Designing a minibinder against a bacterial acyl-CoA-binding protein

The target is a bacterial acyl-CoA-binding protein: MDIHQQFEQAQEQLNTLTTRPNNDMLLSLYSLFKQASEGDCTGTRPSAFSMAKFAKFTAWEKQAGRSAEECMEEYIDLVKRLVN

The starting binder is a 91-residue minibinder: MTKEERKQAARDLLQDVEDGEMGIFGNLGDLLDFMEAVSKEVKKEDKKTGENLYELRELIYNHFSEEQRSKPFNEESLEELANYLREIIAE

A model of the two together, with the target as the first chain:
């Protein structure tokens, strides 16, 4: 199975979890997904009062410069740990 | 915070709730902890904004009981938060 198929499978596996991952794990997964799918974070930083958007933007911004494949690999590894 | 600053801060947070963005927080307590942490970091470069963020955090904290703050975010508990934010905006 190639890395893109593994990445899609990991997304499906994440949706099957019965125990919610903690907030830091969810932000890590979100940011890796965005970096892998869309590349470096761009645009205007959200208002500090838009807490969820601010958290997501900040997490995505920290992934800047990483390749799609590197982020897919890390995403897959994180999901394996959550399901195993 | 001035009255207008309070309303705008509440509108910004309400937009997150209405846009379905709150899934990264498990409950209201998680959100409030995050607001406090961000307040401390923002104060280093923008003292007023950081203080205003903490003030909004305190308004929400004082409005909801410990039991309400521990409820998992779901459609009902998110609507409870949204309704309080709308009250702030309407003042």
């Amino acid at each position: 199975m190639d890395i893109h198929q593994q990445f899609e499978q990991a997304q499906e596996q994440l949706n099957t979890l019965t125990t919610r991952p903690n907030n830091d794990m969810l932000l890590s997964l979100y940011s890796l997904f965005k970096q892998a799918s869309e590349g470096d974070c761009t645009g205007t930083r959200p208002s500090a009062f838009s807490m969820a958007k601010f958290a997501k933007f900040t997490a995505w911004e920290k992934q800047a410069g990483r390749s799609a494949e590197e982020c897919m690999e890390e995403y897959i590894d994180l999901v394996k740990r959550l399901v195993n | 915070m001035t009255k207008e600053e309070r309303k705008q801060a509440a509108r910004d947070l309400l937009q997150d709730v209405e846009d379905g963005e709150m899934g990264i927080f498990g409950n209201l307590g998680d959100l409030l902890d995050f607001m406090e942490a961000v307040s401390k970091e923002v104060k280093k470069e923008d003292k007023k904004t950081g203080e205003n963020l903490y003030e909004l955090r305190e308004l929400i904290y004082n409005h909801f009981s410990e039991e309400q703050r521990s409820k998992p975010f779901n459609e009902e508990s998110l609507e409870e938060l949204a309704n309080y934010l709308r009250e702030i905006i309407a003042e």

All structures and binding changes here come from a model's predictions for each variant, and none is measured.

1. Problem: The starting binder is the first parent sequence, the best so far against which a new design is compared. What does I24V do in the loop after its first helix?

Solution: The change is predicted to be tolerated, with no advantage, so the parent sequence stays. Like isoleucine, valine rests against target L27, A52 and K56, and its backbone hydrogen-bonds to target R20. A slightly smaller branched side chain apparently does the same job.

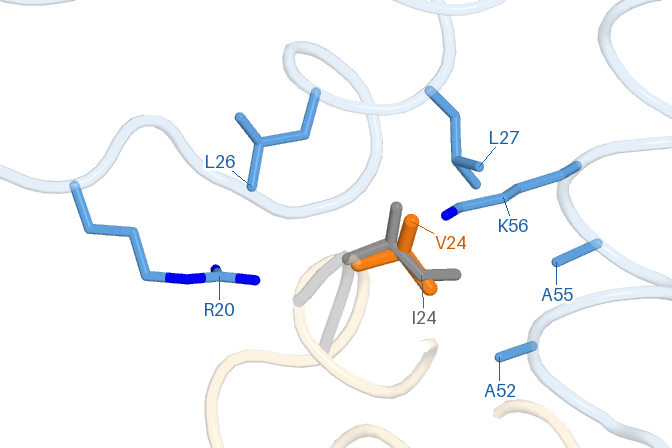
I24V near target R20, L27, A52 and K56, with the old side chain gray, the new one orange and target residues blue. These views use one predicted model apiece and draw its polar contacts as dashes; only those that persist from model to model count as bonds in the text.

2. Problem: How does L56F, in the binder's third helix, affect the prediction?

Solution: The modelled interaction gets stronger, and this design becomes the parent sequence. Leucine only grazes target F49, whereas phenylalanine lies against it. The larger aromatic surface probably covers this greasy target residue better, outweighing lost hydrogen bonds to target N23 and lost contact between binder L13 and target M51.

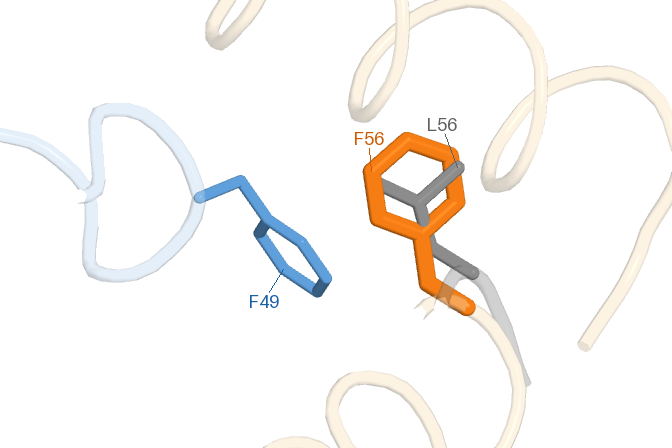
L56F beside target F49.

3. Problem: What follows from E21H+M35V+L53Q, spread over the loop and the second and third helices?

Solution: This design is expected to be a much weaker binder and is dropped. H21 loses the salt bridge to target K56, while V35 still touches target M51. Q53 leaves target M51 and hydrogen-bonds to the backbone of target A48. A polar amide may suit this hydrophobic patch poorly, but no change is tested alone.

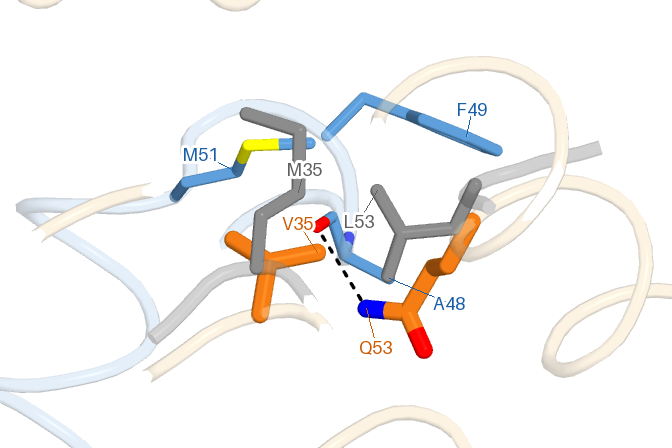
L53Q and M35V with target A48, F49 and M51.

4. Problem: What about L13G+D19H+E21D, in the first helix and the loop?

Solution: The combination is predicted to be damaging, so the parent sequence stands. D21 keeps the salt bridge to target K56, but target K53 loses its salt bridges to binder positions 19 and 16. Leaving that lysine without acidic partners is a plausible cost. G13 gives up little contact, though glycine can destabilize a helix.

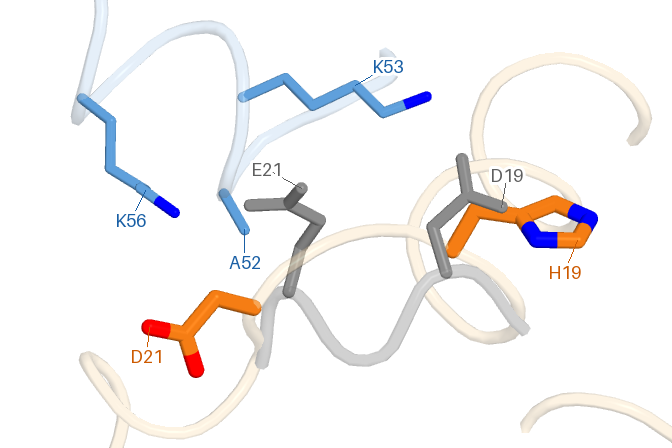
E21D and D19H with target A52, K53 and K56.

5. Problem: How does the binder fare with L13Y+D16I in the first helix, together with F56L?

Solution: The modelled interaction gets far weaker, and the design is discarded. The model cannot place the binder reliably, so the new contacts are unknown. In the parent sequence, D16 hydrogen-bonds to the backbone of target M51, A52 and K53, which an isoleucine side chain cannot do. Losing the ring at 56 and adding bulk at 13 may also contribute.

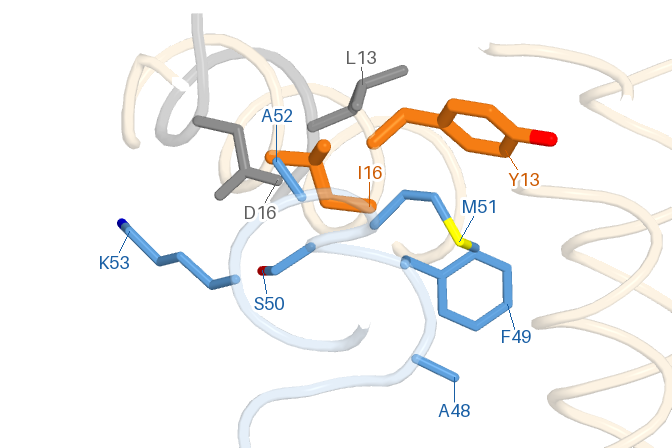
D16I and L13Y laid onto the earlier design's pose, beside target residues A48 to K53.

6. Problem: D19E lengthens an acidic side chain in the first helix. What happens?

Solution: The change is predicted to be damaging, and D19 stays. Glutamate still forms a salt bridge with target K53 but no longer nestles against it, and binder D16 loses some of its contact with that lysine too. The site seems to depend on side-chain length as well as charge.

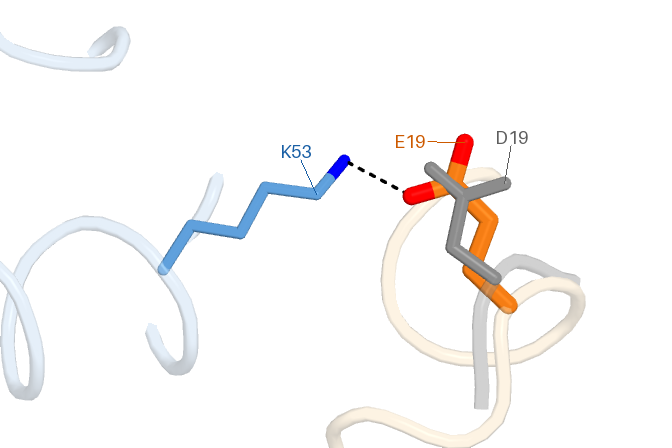
D19E beside target K53.

7. Problem: What is the effect of D16Q+I24N+F34V, in the first helix, loop and second helix?

Solution: A much weaker binder is expected, and the parent sequence is kept. The binder's position is too uncertain to read contacts from. The changes remove the charge of D16, put a polar group where I24 meets target L27, and shrink a residue that covers target M51 and A55. Their separate effects are unknown.

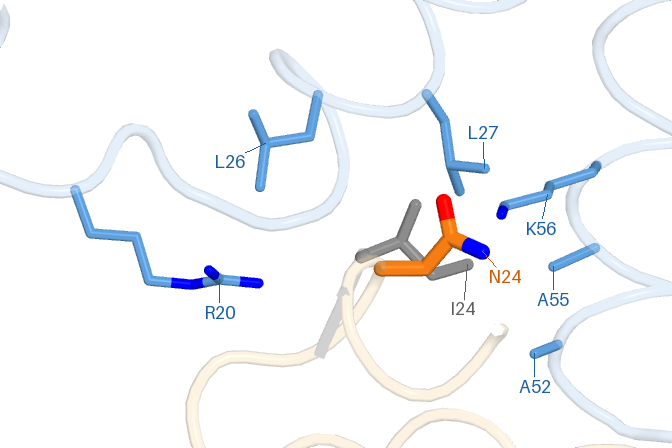
I24N laid onto the earlier design's pose, near target R20, L27, A52 and K56.

8. Problem: Across the same three segments, what does Q15E+G23D+F34S do?

Solution: This design is expected to be a stronger binder and becomes the parent sequence. E15 forms a salt bridge with target K53, although binder D16 loses its own. D23 keeps the backbone hydrogen bond to target R20 and adds a salt bridge to target K56. S34 surrenders most of phenylalanine's contact with target L27, M51 and A55. Extra acids near the lysines may explain the gain, but the changes arrive together.

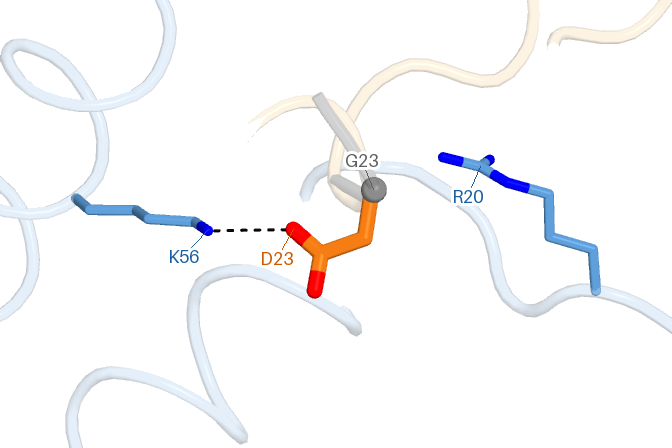
G23D with target R20 and K56.

9. Problem: What results from E21Q+F25M in the loop, with L53I in the third helix?

Solution: The modelled interaction holds about steady, and the parent sequence remains. Q21 trades its salt bridge to target K56 for a hydrogen bond, perhaps affordable because binder D23 also pairs with that lysine. M25 keeps target M51 and the backbone bond to target R20. I53 loses target M51 but still offers target F49 a hydrophobic side chain.

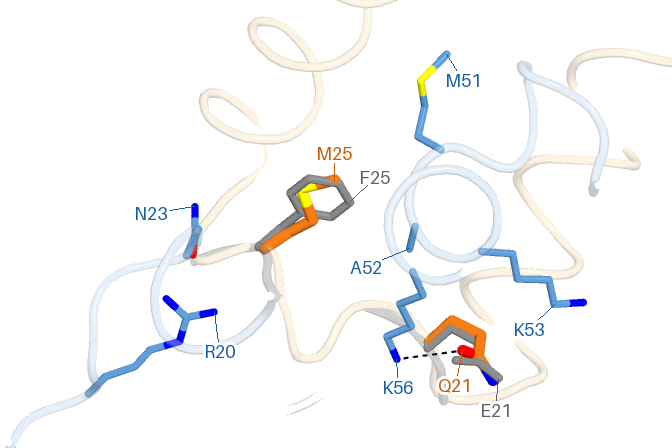
F25M and E21Q with target R20, M51, A52, K53 and K56.

10. Problem: How does A9R+D12L+E21D, in the first helix and loop, compare?

Solution: The set is predicted to be tolerated, without displacing the parent sequence. R9 touches target F49 as alanine does. L12 gives up the hydrogen bond to target S47 but keeps its contacts with target F49 and S50. D21 pairs with both target K53 and K56, so the shorter acid alone is an unlikely explanation for design 4.

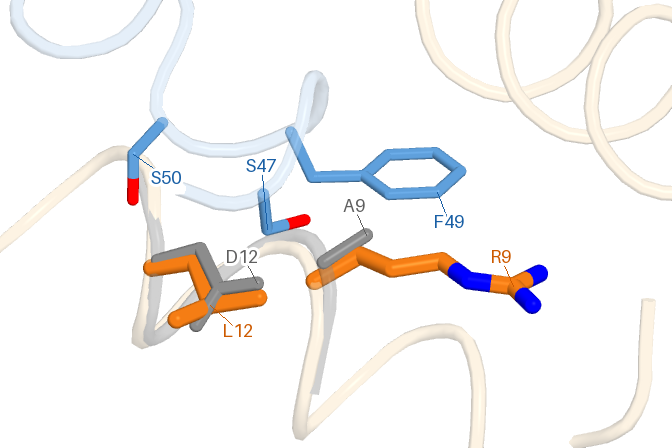
D12L and A9R with target S47, F49 and S50.

11. Problem: What does A9S+E21L+F56L do, in the first helix, loop and third helix?

Solution: The modelled interaction gets weaker, so these changes are left behind. S9 still touches target F49, but L56 hardly reaches it, undoing the contact gained in design 2. L21 loses both the salt bridge and the backbone bond to target K56. Either loss could matter.

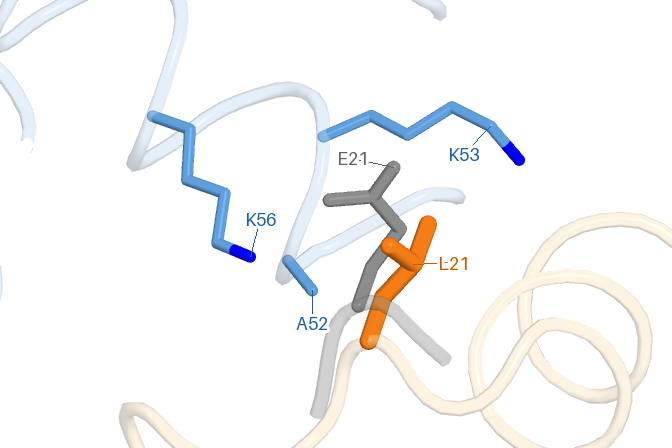
E21L with target A52, K53 and K56.

12. Problem: Does Y54K, in the third helix, alter the prediction?

Solution: Predicted binding is about the same, and the parent sequence keeps Y54. Neither tyrosine nor lysine makes lasting contact with the target, which probably explains the indifference. Neighboring binder L53 shifts from target M51 toward A48 at no evident cost.

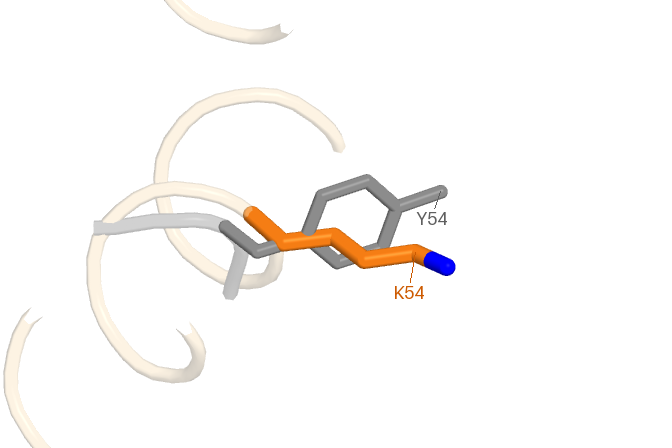
Y54K, with no target residue close enough to be drawn.

13. Problem: What comes of D12S+E15M in the first helix, with V38I in the second?

Solution: The design is expected to be a weaker binder and is set aside. S12 loses the hydrogen bond to target S47, although design 10 manages without it. M15 cannot form a salt bridge with target K53. I38 still meets target M51 and F54, while binder F25 loses target M51. These contacts do not single out a cause.

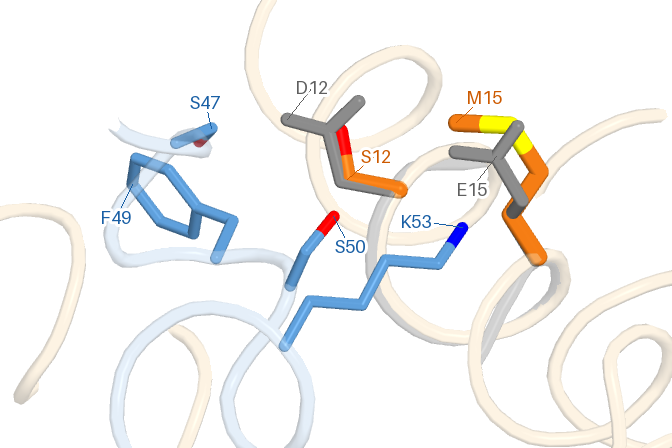
D12S and E15M with target S47, F49, S50 and K53.

14. Problem: E15Q restores the original residue in the first helix. What is the result?

Solution: The change is predicted to be tolerated, and E15 stays in the parent sequence. Glutamine loses the salt bridge to target K53, but binder D16 takes it over. The charge at 15 therefore seems dispensable, which suggests that the gain in design 8 owes more to its other changes.

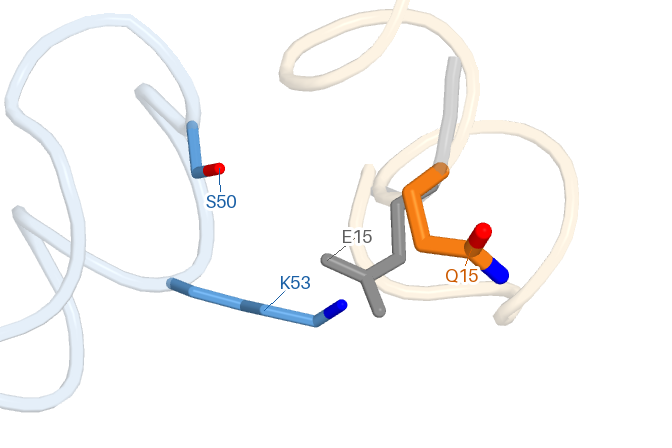
E15Q with target S50 and K53.

15. Problem: What happens with A9G in the first helix?

Solution: The modelled interaction is essentially unchanged, and A9 is retained. Glycine loses most of the contact with target F49, while binder M1 comes into contact with that ring. With arginine also accepted in design 10, position 9 appears undemanding.

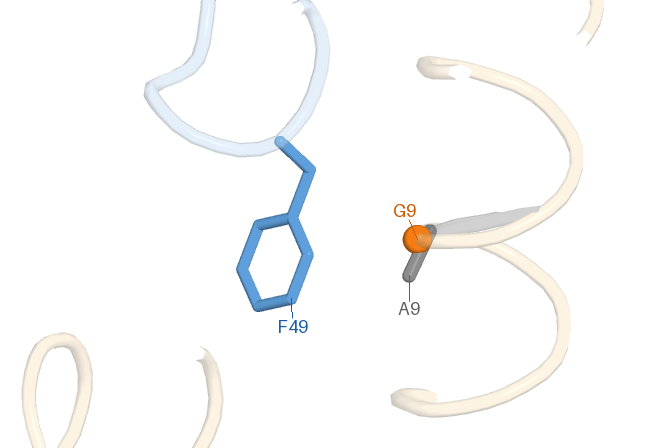
A9G beside target F49.

16. Problem: How does D12L+S34M+K48E, one change in each of the first three helices, perform?

Solution: The combination is predicted to be advantageous and becomes the parent sequence. L12 loses the bond to target S47 but keeps target F49 and the backbone bond to target S50. M34 covers target M51 and A55, where serine does little. Position 48 has no stable target contact before or after. Restored hydrophobic packing at 34 is an appealing explanation, though no design isolates it.

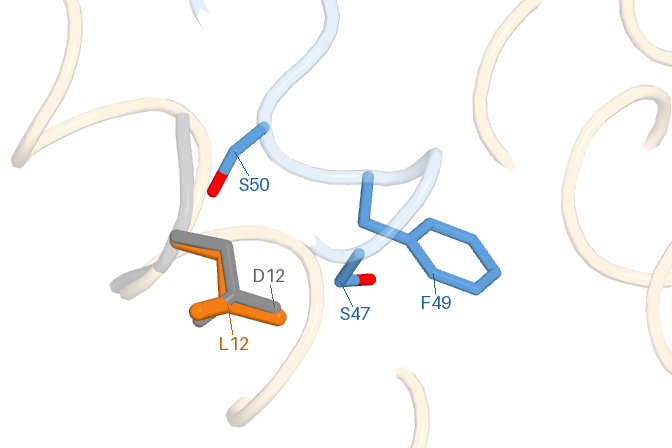
D12L with target S47, F49 and S50.

17. Problem: What does L13M+I24H+V38L do, in the first helix, loop and second helix?

Solution: The modelled interaction gets much weaker, and the parent sequence holds. M13 reaches target M51, but binder L53 loses it, and L38 moves from it toward target A48. H24 sets a polar ring against target L27, A52 and K56, and binder L12 loses its backbone bond to target S50. The larger side chains may disturb a close fit.

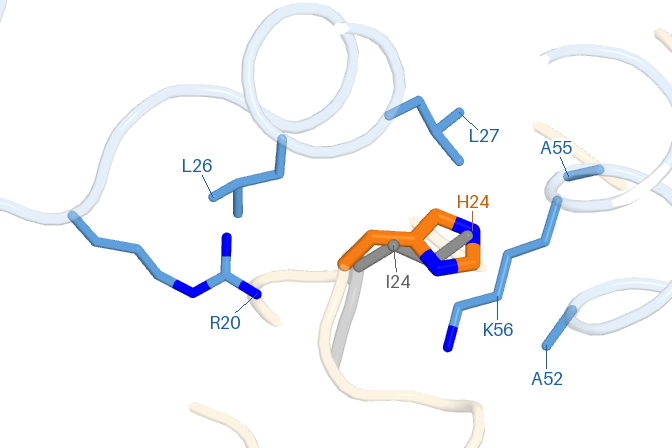
I24H near target R20, L27, A52 and K56.

18. Problem: What is the outcome of L13R+L31A+L53V, again one change per helix?

Solution: The set is predicted to be severely damaging and is not kept. R13 brings a charged side chain against hydrophobic target M51, and A31 still touches that methionine with much less bulk. V53 and binder V38 both lose it. Since design 9 tolerates the loss at 53, the combined disruption around target M51 is the likelier explanation.

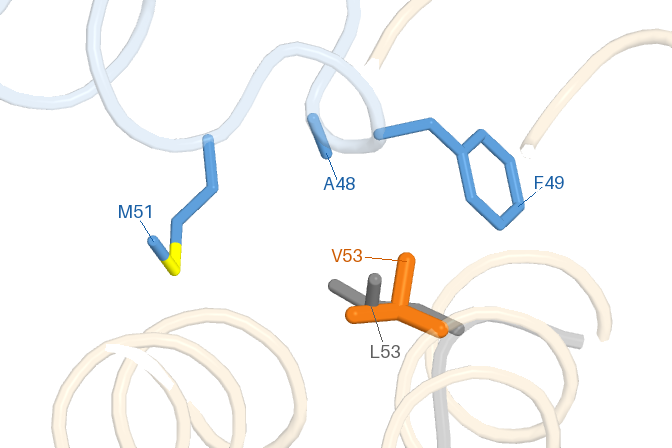
L53V with target A48, F49 and M51.

The best overall is design 16, which carries D12L+Q15E+G23D+F34M+K48E+L56F relative to the start. It has a confidently modelled interface and is expected to be a much stronger binder than the starting design.

Its sequence is: MTKEERKQAARLLLEDVEDGEMDIFGNLGDLLDMMEAVSKEVKKEDKETGENLYEFRELIYNHFSEEQRSKPFNEESLEELANYLREIIAE

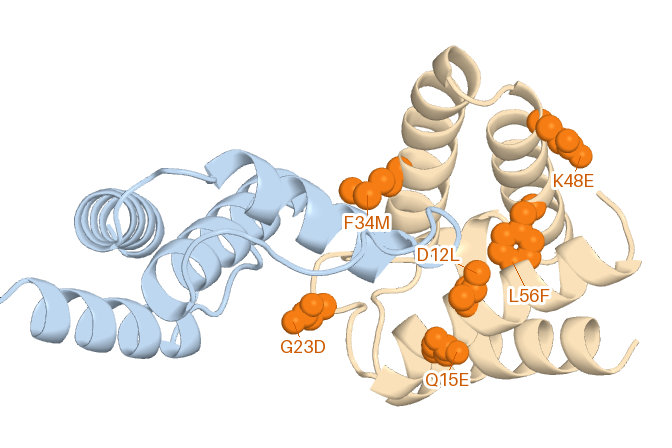
The final complex, with the target pale blue, the binder pale orange and side chains that differ from the start as orange spheres.

The predictions favor a hydrophobic cradle for target F49 and M51. Binder L12, L53 and F56 surround target F49, and the advantage of phenylalanine over leucine at 56 is the one gain traced to a single change. Binder L31, M34, M35, V38 and L53 enclose target M51. In the loop, isoleucine or valine at 24 suits target L27, and the backbone at 23 and 25 hydrogen-bonds to target R20.

Beside this patch, the predictions favor acids. Binder D16 holds the backbone of target M51 and A52, D19 pairs with target K53 and is preferred to glutamate, and E21 and D23 meet target K56. Binder positions 9, 15 and 54 allow more freedom.

The predictions disfavor designs that replace D16 or D19, return 56 to leucine, put polar residues at 24 or 53, or change 13 to glycine or a larger residue. Apart from D19E and the comparison at 56, these warnings rest on combined changes and are correspondingly less certain.